# Side-chain changes in a minibinder against a DUF1801 protein

The binder covered a patch of β-strands, flanking loops and a short helical stretch on a DUF1801 domain-containing protein from an Anaerolineales bacterium. The patch mixed aromatic and aliphatic side chains with polar and charged ones. Every structure and effect on binding described here came from computation, not experiment.

Target sequence: MPDDQWLSTLQNLHDQDKTSREVSEAVEKAPNPADHAALLLRQCRTHELLRQVQKIMLNGGGVLKIYDKTNEYDEAIVLMWKGPISAAQKPKSLKDVEHFISVGANGKGVWVNDALLSEPTAEALKTAILTVCKQLPTKANRK

Starting binder, a helical protein of 77 residues: MSPEERARKRDELVEEFLRLLEEYQKAGFPSNKIYKEMRKKSPLLSALFLHYKFGGGSLEAIMASADKVLKDDEEDQ

Each design was built on the best one so far, called the working design. All changes were made in the binder.

## The target's Lys95 and the nearby strands

The first design combined D72Y and D73T in helix 4. Asp72 had rested against target Ser93, and Asp73 had formed a salt bridge with target Lys95. In silico, the pair lowered affinity. Tyr72 lay against both target residues, while Thr73 only grazed Lys95. The added bulk or the lost contact may have been responsible.

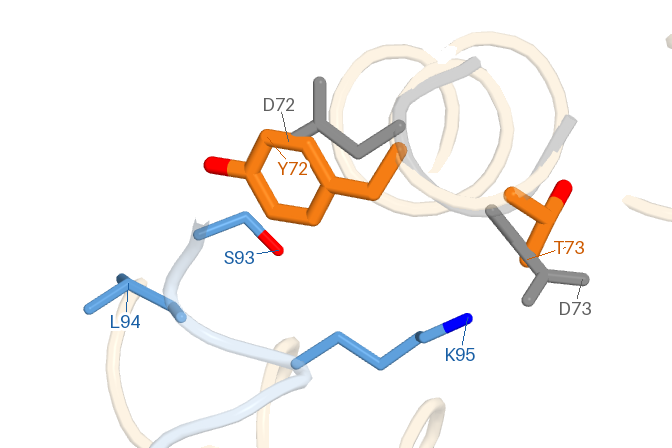
D72Y and D73T beside target Ser93, Leu94 and Lys95, with old side chains gray, new ones orange and target residues blue. Dashes in these pictures mark polar contacts in a single prediction; only those that persist from model to model count as bonds in the text.

K53N and D76E altered two salt-bridging residues. Lys53 in helix 3 had paired with target Glu72 and touched Phe100, while Asp76 in helix 4 had paired with target Lys95. Against the working design, predicted binding was far inferior. Glu76 kept its bridge and hydrogen-bonded to target Ser93, but Asn53 made little contact, and binder Gly55 lost its backbone hydrogen bond to target Asn71. A disturbed fit at that loop may have contributed.

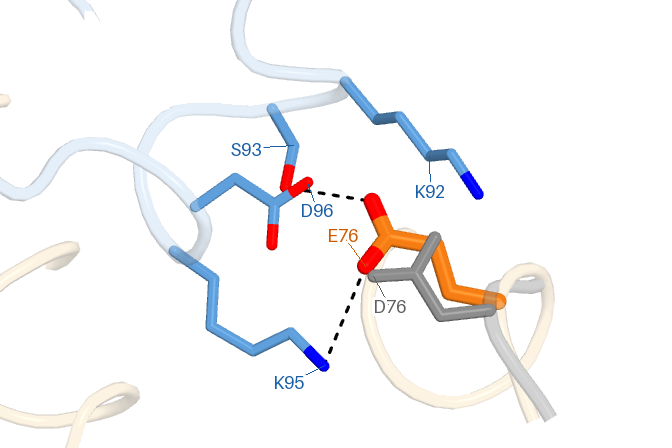
D76E near target Ser93, Lys95 and Asp96.

Next came L50I and G55S. Leu50 in helix 3 had nestled against target Leu94, Val97 and Phe100, and Gly55 in the following loop had bonded to the backbone of target Asn71. The model flagged a possible large affinity loss. Ile50 reached only Leu94, and Ser55 lacked the backbone bond. Isoleucine's early branching probably fitted the hydrophobic patch poorly, and the loop may have needed glycine's flexibility.

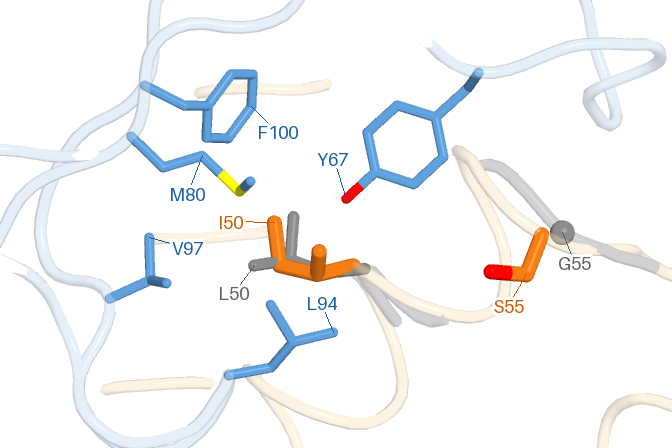
L50I and G55S with target Tyr67, Leu94, Val97 and Phe100.

## The contacts at target Asp114 and Asn71

S31T and Y52H lay in helices 2 and 3, respectively. Ser31 had hydrogen-bonded through its backbone to target Asp114, and Tyr52 had both bonded to and lain against target Asn71. The computed affinity fell sharply. Thr31 added contacts with Asp114 and target Phe100, His52 kept only a hydrogen bond, and the binder shifted on the target. A branched side chain at 31 or a smaller ring at 52 could have unsettled it.

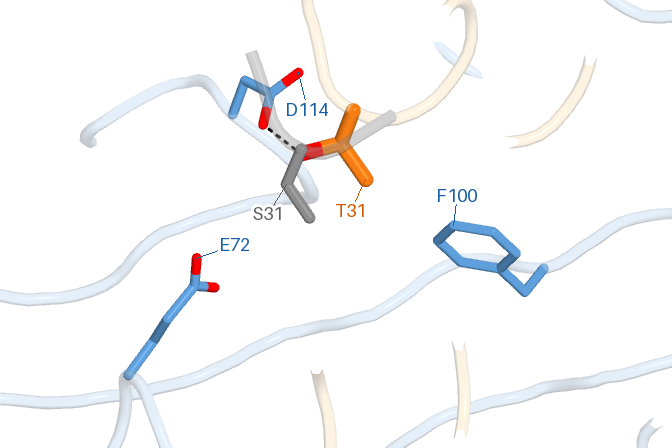
S31T near target Glu72, Phe100 and Asp114.

A47K, Y52M and F54L all fell in helix 3. Ala47 had touched target Leu94 and Lys95, Tyr52 had met target Asn71, and Phe54 had lain on target Tyr67, Val78 and Ser102. This variant was predicted to bind far more weakly than the working design. Its placement was too uncertain to read contacts from, although removing two rings and setting a lysine beside Lys95 were both plausible liabilities.

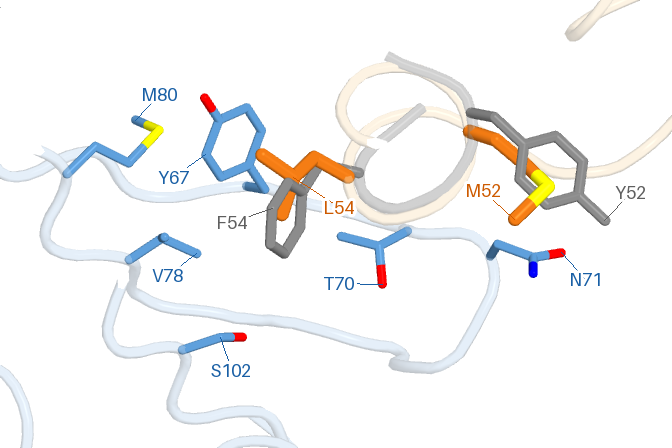
F54L and Y52M with target Tyr67, Asn71, Val78 and Ser102.

S31I and D76Y replaced the serine bonded to target Asp114 and the aspartate paired with target Lys95. The calculation pointed to a large loss of affinity. Ile31 made more nonpolar contact, but neighboring binder Asn32 lost its backbone bond to Asp114, and Tyr76 left Lys95 for target Lys92. Crowding at 31 and the missing charge at 76 were both candidate causes.

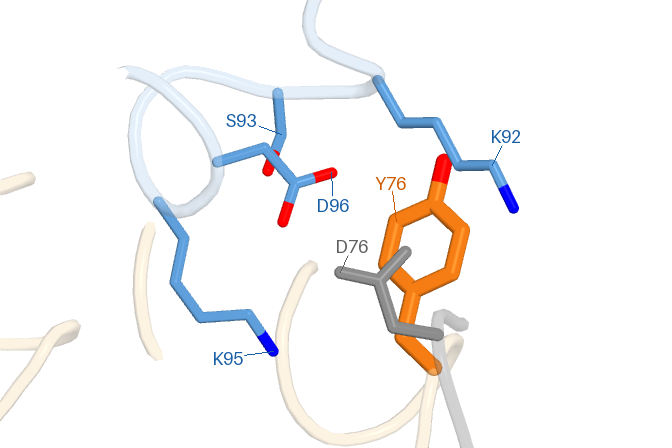
D76Y near target Lys92, Lys95 and Asp96.

N32Q and K33S were adjacent in helix 2. Asn32 had touched target Phe100, Asn113 and Asp114, whereas Lys33 had no lasting contact. In silico, affinity was essentially unaltered. The longer Gln32 reached the backbone of Phe100 with a hydrogen bond but let go of Asp114, perhaps an even trade. Ser33 also stayed clear of the target. Neither change was kept.

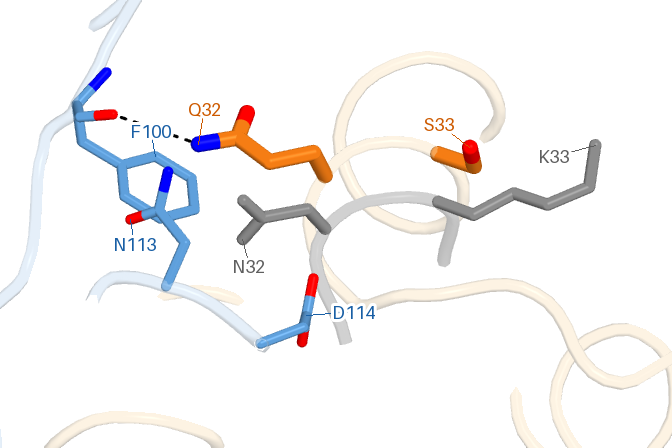
N32Q and K33S beside target Phe100, Asn113 and Asp114.

## Helix 3 of the binder

H51M and K53Y replaced a histidine resting on target Leu94 and the lysine paired with target Glu72. Modelled binding was far inferior to that of the working design. Met51 still touched Leu94, and Tyr53 lay against Glu72 and hydrogen-bonded to target Tyr73, while binder Leu44 lost contact with target Lys95. The bulky ring may have altered how the helix sat.

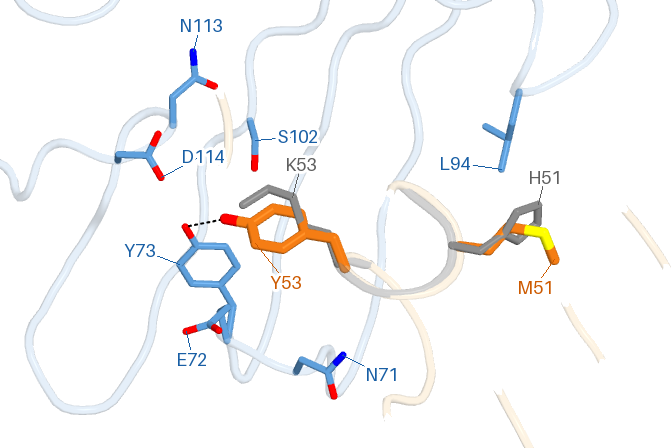
K53Y and H51M with target Glu72, Tyr73 and Leu94.

H51L and K53N revisited the same contacts with target Leu94 and Glu72. A possible affinity loss was flagged. Leu51 stayed on Leu94, and Asn53 formed a backbone bond with target Asn71 while binder Gly55 lost its own. That bond had also disappeared in the earlier K53N design, suggesting that asparagine rearranged the end of the helix.

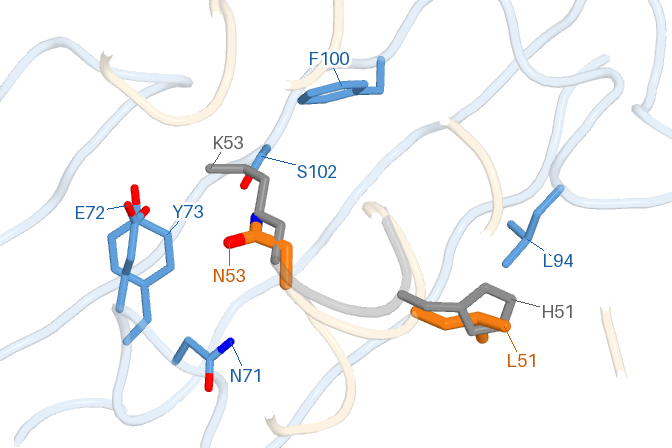
K53N and H51L with target Asn71, Glu72 and Leu94.

L50Y, Y52H and K53S changed the residues facing the target's Leu94 patch, Asn71 and Glu72, respectively. Together they were predicted to lower affinity greatly. Tyr50 reached target Tyr67 and Met80 but left Val97 and Phe100, His52 retained only a backbone bond to Asn71, and Ser53 hardly met the target. Binder Asp73 also lost its bridge to target Lys95. Tyrosine was probably too large for leucine's place, though it was not tested alone.

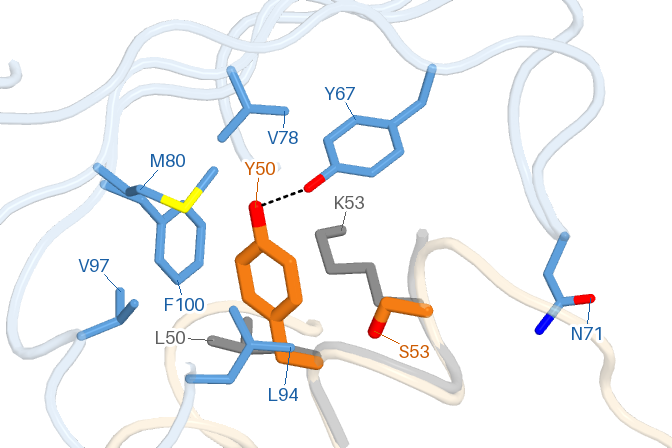
L50Y and K53S with target Tyr67, Asn71, Met80, Leu94 and Phe100.

N32Q was then paired with F54M. Asn32 had sat by target Phe100, Asn113 and Asp114, and Phe54 on target Tyr67, Val78 and Ser102. Predicted binding was far weaker than the working design's. Gln32 behaved as before, while Met54 no longer reached Ser102. Since N32Q had been neutral alongside K33S, F54M was the likelier cause: a flexible chain presumably covered the strands less well than a flat ring.

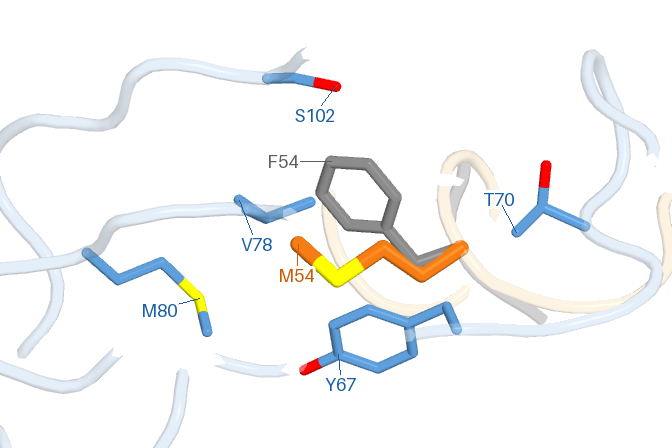
F54M over target Tyr67, Val78 and Ser102.

## Helix 2 and the region of target Phe100

Another design joined R19K, P30K and N32Q. Arg19 in helix 1 had no lasting target contact, Pro30 in the loop before helix 2 had touched target Asp114, and Asn32 had bonded to that same aspartate through its backbone. The model flagged a possible affinity gain, and this became the working design. Gln32 now hydrogen-bonded to target Phe100, Asn113 and Asp114 at once. Lys19 stayed off the target, and Lys30 lay against Asp114, where a positive charge may have helped. No change could be credited separately.

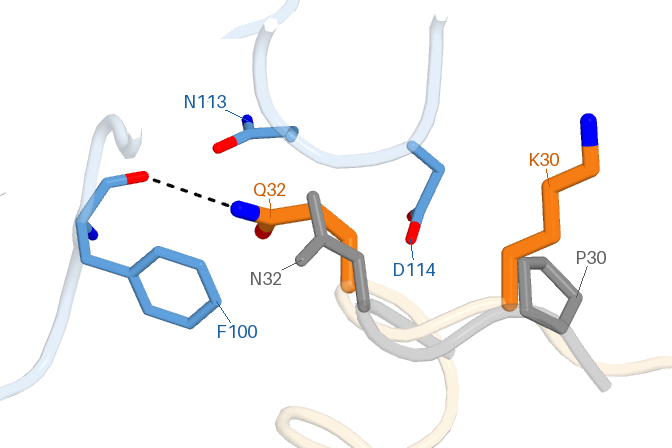
N32Q and P30K beside target Phe100, Asn113 and Asp114.

R39E and D76Q followed. Arg39 in helix 2 had hydrogen-bonded to the backbone of target Lys95 and Val97, and Asp76 had paired with the Lys95 side chain. In silico, affinity decreased. Glu39 made only glancing contact, and Gln76 bonded to target Ser93 instead. Placing an acid near target Glu98 while removing one from Lys95 probably worsened the charge match.

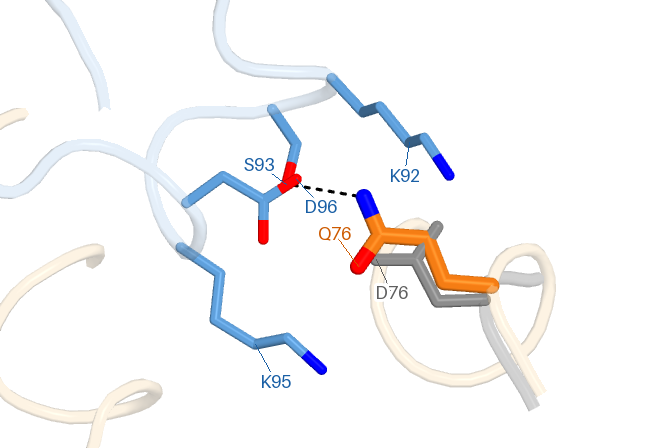
D76Q near target Ser93, Lys95 and Asp96.

Y35R and Y52D removed two tyrosines. Tyr35 in helix 2 had covered target Val97, Glu98 and Phe100 and bonded to the Val97 backbone, while Tyr52 had lain against target Asn71. Computed binding was inferior to that of the working design. Arg35 bonded to the backbone of Val97 and Glu98, but Asp52 scarcely reached Asn71, and binder Gln32 lost target Asn113 and Asp114. The new polar contact apparently could not make up for the missing rings.

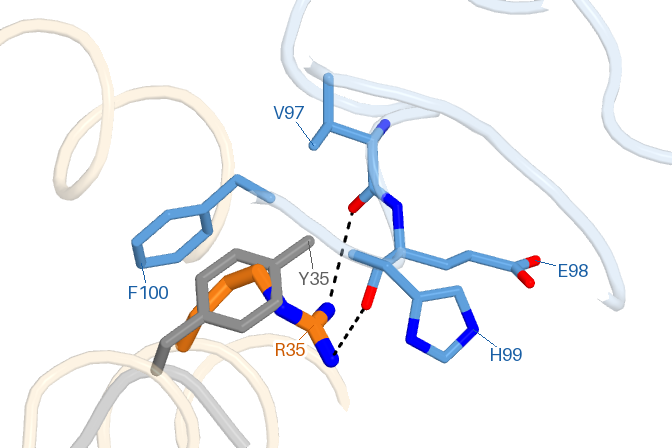
Y35R beside target Val97, Glu98 and Phe100.

P43N, L50F and K53E spanned helix 3. Pro43 had touched target Lys95, Leu50 the target's Leu94 patch, and Lys53 target Glu72, Tyr73 and Phe100. The prediction indicated a large affinity loss. No reliable binding arrangement emerged, so crowding by Phe50 and repulsion between Glu53 and target Glu72 remained conjectures.

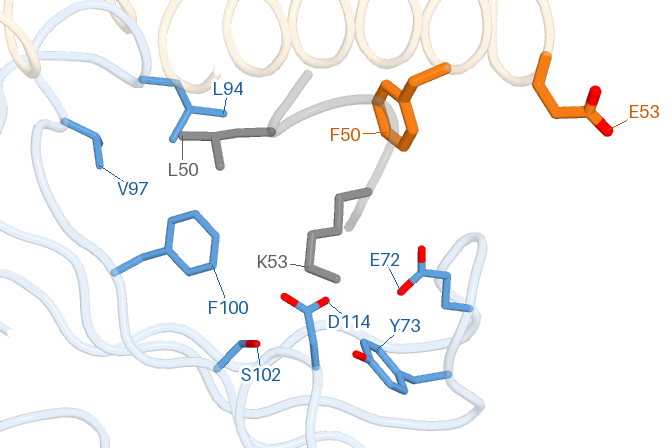
K53E and L50F, laid onto the earlier design's pose, with target Glu72, Leu94, Val97 and Phe100.

Y35F and K53A removed the hydroxyl bonded to the backbone of target Val97 and the lysine bonded to target Glu72 and Tyr73. Affinity was predicted to rise, and both changes entered the working design. Phe35 still covered target Val97, Glu98 and Phe100, Ala53 made little contact, and binder Arg39 regained a salt bridge with Glu98 that it had made in the starting design. Neither deleted polar group was essential, perhaps because burying it cost as much as its bonds returned. Alanine also favors helices, which may have set it apart from the earlier replacements at 53.

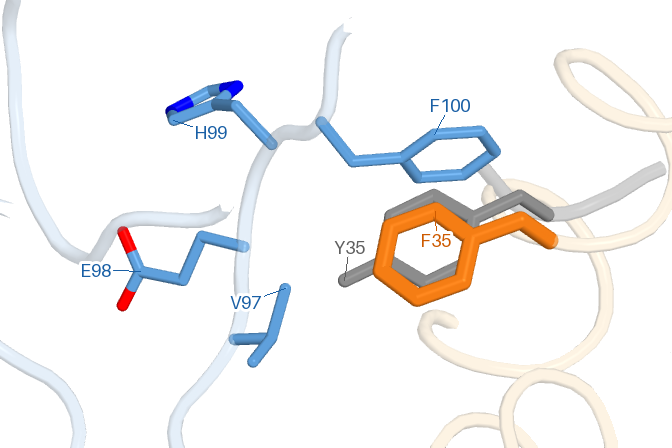
Y35F against target Val97, Glu98 and Phe100.

## The target's Lys95 to Glu98 segment

R39L, G56H and D73Y were tested together. Arg39 had bonded to the backbone of target Lys95 and Val97 and paired with Glu98, Gly56 in the loop after helix 3 had brushed target Asn71, and Asp73 had paired with Lys95. Modelled binding was indistinguishable from the working design's, and the changes were not kept. Leu39 lay on Glu98, Tyr73 of the binder on Lys95, and His56 grazed target Lys69. Nonpolar contact may have offset the lost salt bridges.

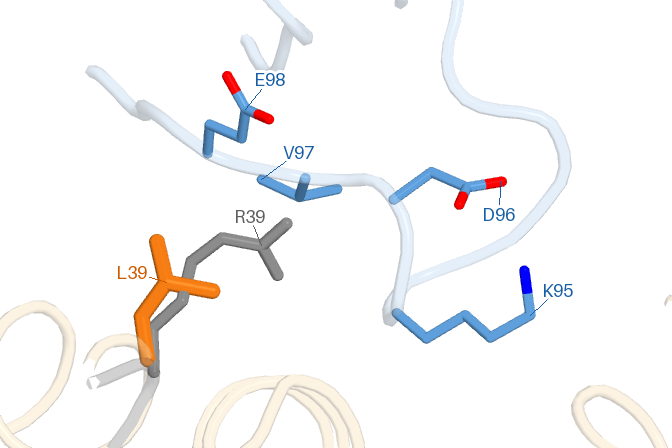
R39L beside target Lys95, Val97 and Glu98.

R39K, G56T and D76F again replaced the arginine at target Glu98 and the glycine near target Asn71, along with the other aspartate paired with target Lys95. A possible affinity loss was flagged. Lys39 touched Glu98 without arginine's bonds, Thr56 made little contact, and Phe76 turned to target Lys92. Because those arginine bonds had proved dispensable in the preceding design, losing Asp76 was the more suspect change.

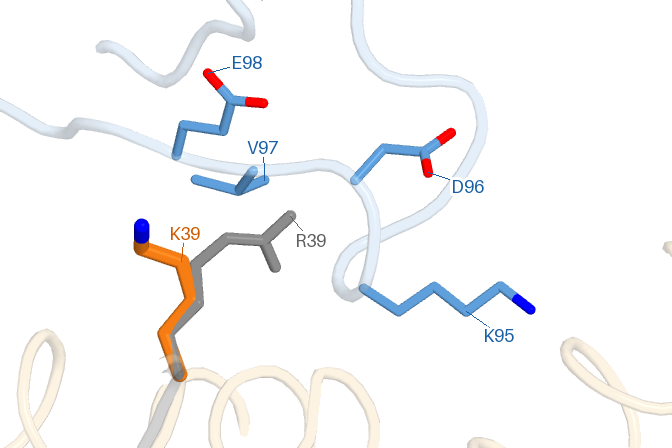
R39K beside target Lys95, Val97 and Glu98.

## The interface as a whole

The best design carried R19K, P30K, N32Q, Y35F and K53A. It was predicted to bind far better than the starting binder, with a confidently modelled interface.

Final binder: MSPEERARKRDELVEEFLKLLEEYQKAGFKSQKIFKEMRKKSPLLSALFLHYAFGGGSLEAIMASADKVLKDDEEDQ

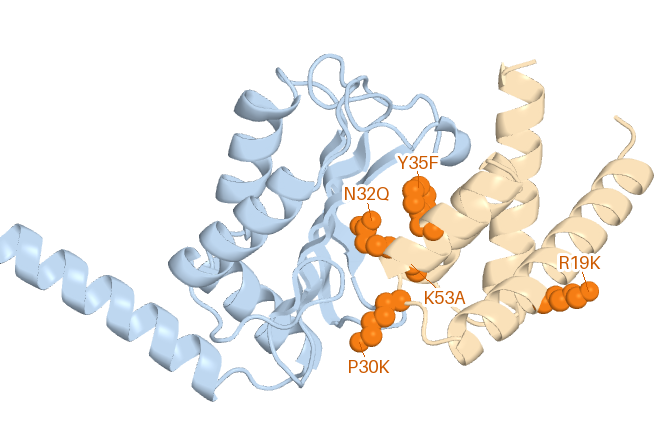
The final complex, with the target pale blue, the binder pale orange and side chains that differ from the start as orange spheres.

The predictions favored a hydrophobic center of closely fitted side chains: binder Leu50 on target Leu94, Val97 and Phe100, Phe54 over target Tyr67, Val78 and Ser102, and Phe35 against target Val97, Glu98 and Phe100. Around it, they favored a small Ser31 and a long, polar Gln32 at target Asn113 and Asp114, with Lys30 alongside. They also favored Tyr52 at target Asn71, alanine at binder position 53, and Asp76 facing target Lys95. The salt bridges of binder Arg39 and Asp73 appeared replaceable.

The predictions disfavored designs with branched residues at binder position 31, isoleucine or aromatics at 50, nonaromatic residues at 54, acids at 39 or 53, or any tested replacement of Tyr52 or Asp76, even glutamate for the latter. Because changes always came in groups, these preferences were inferred from combinations, not established one residue at a time.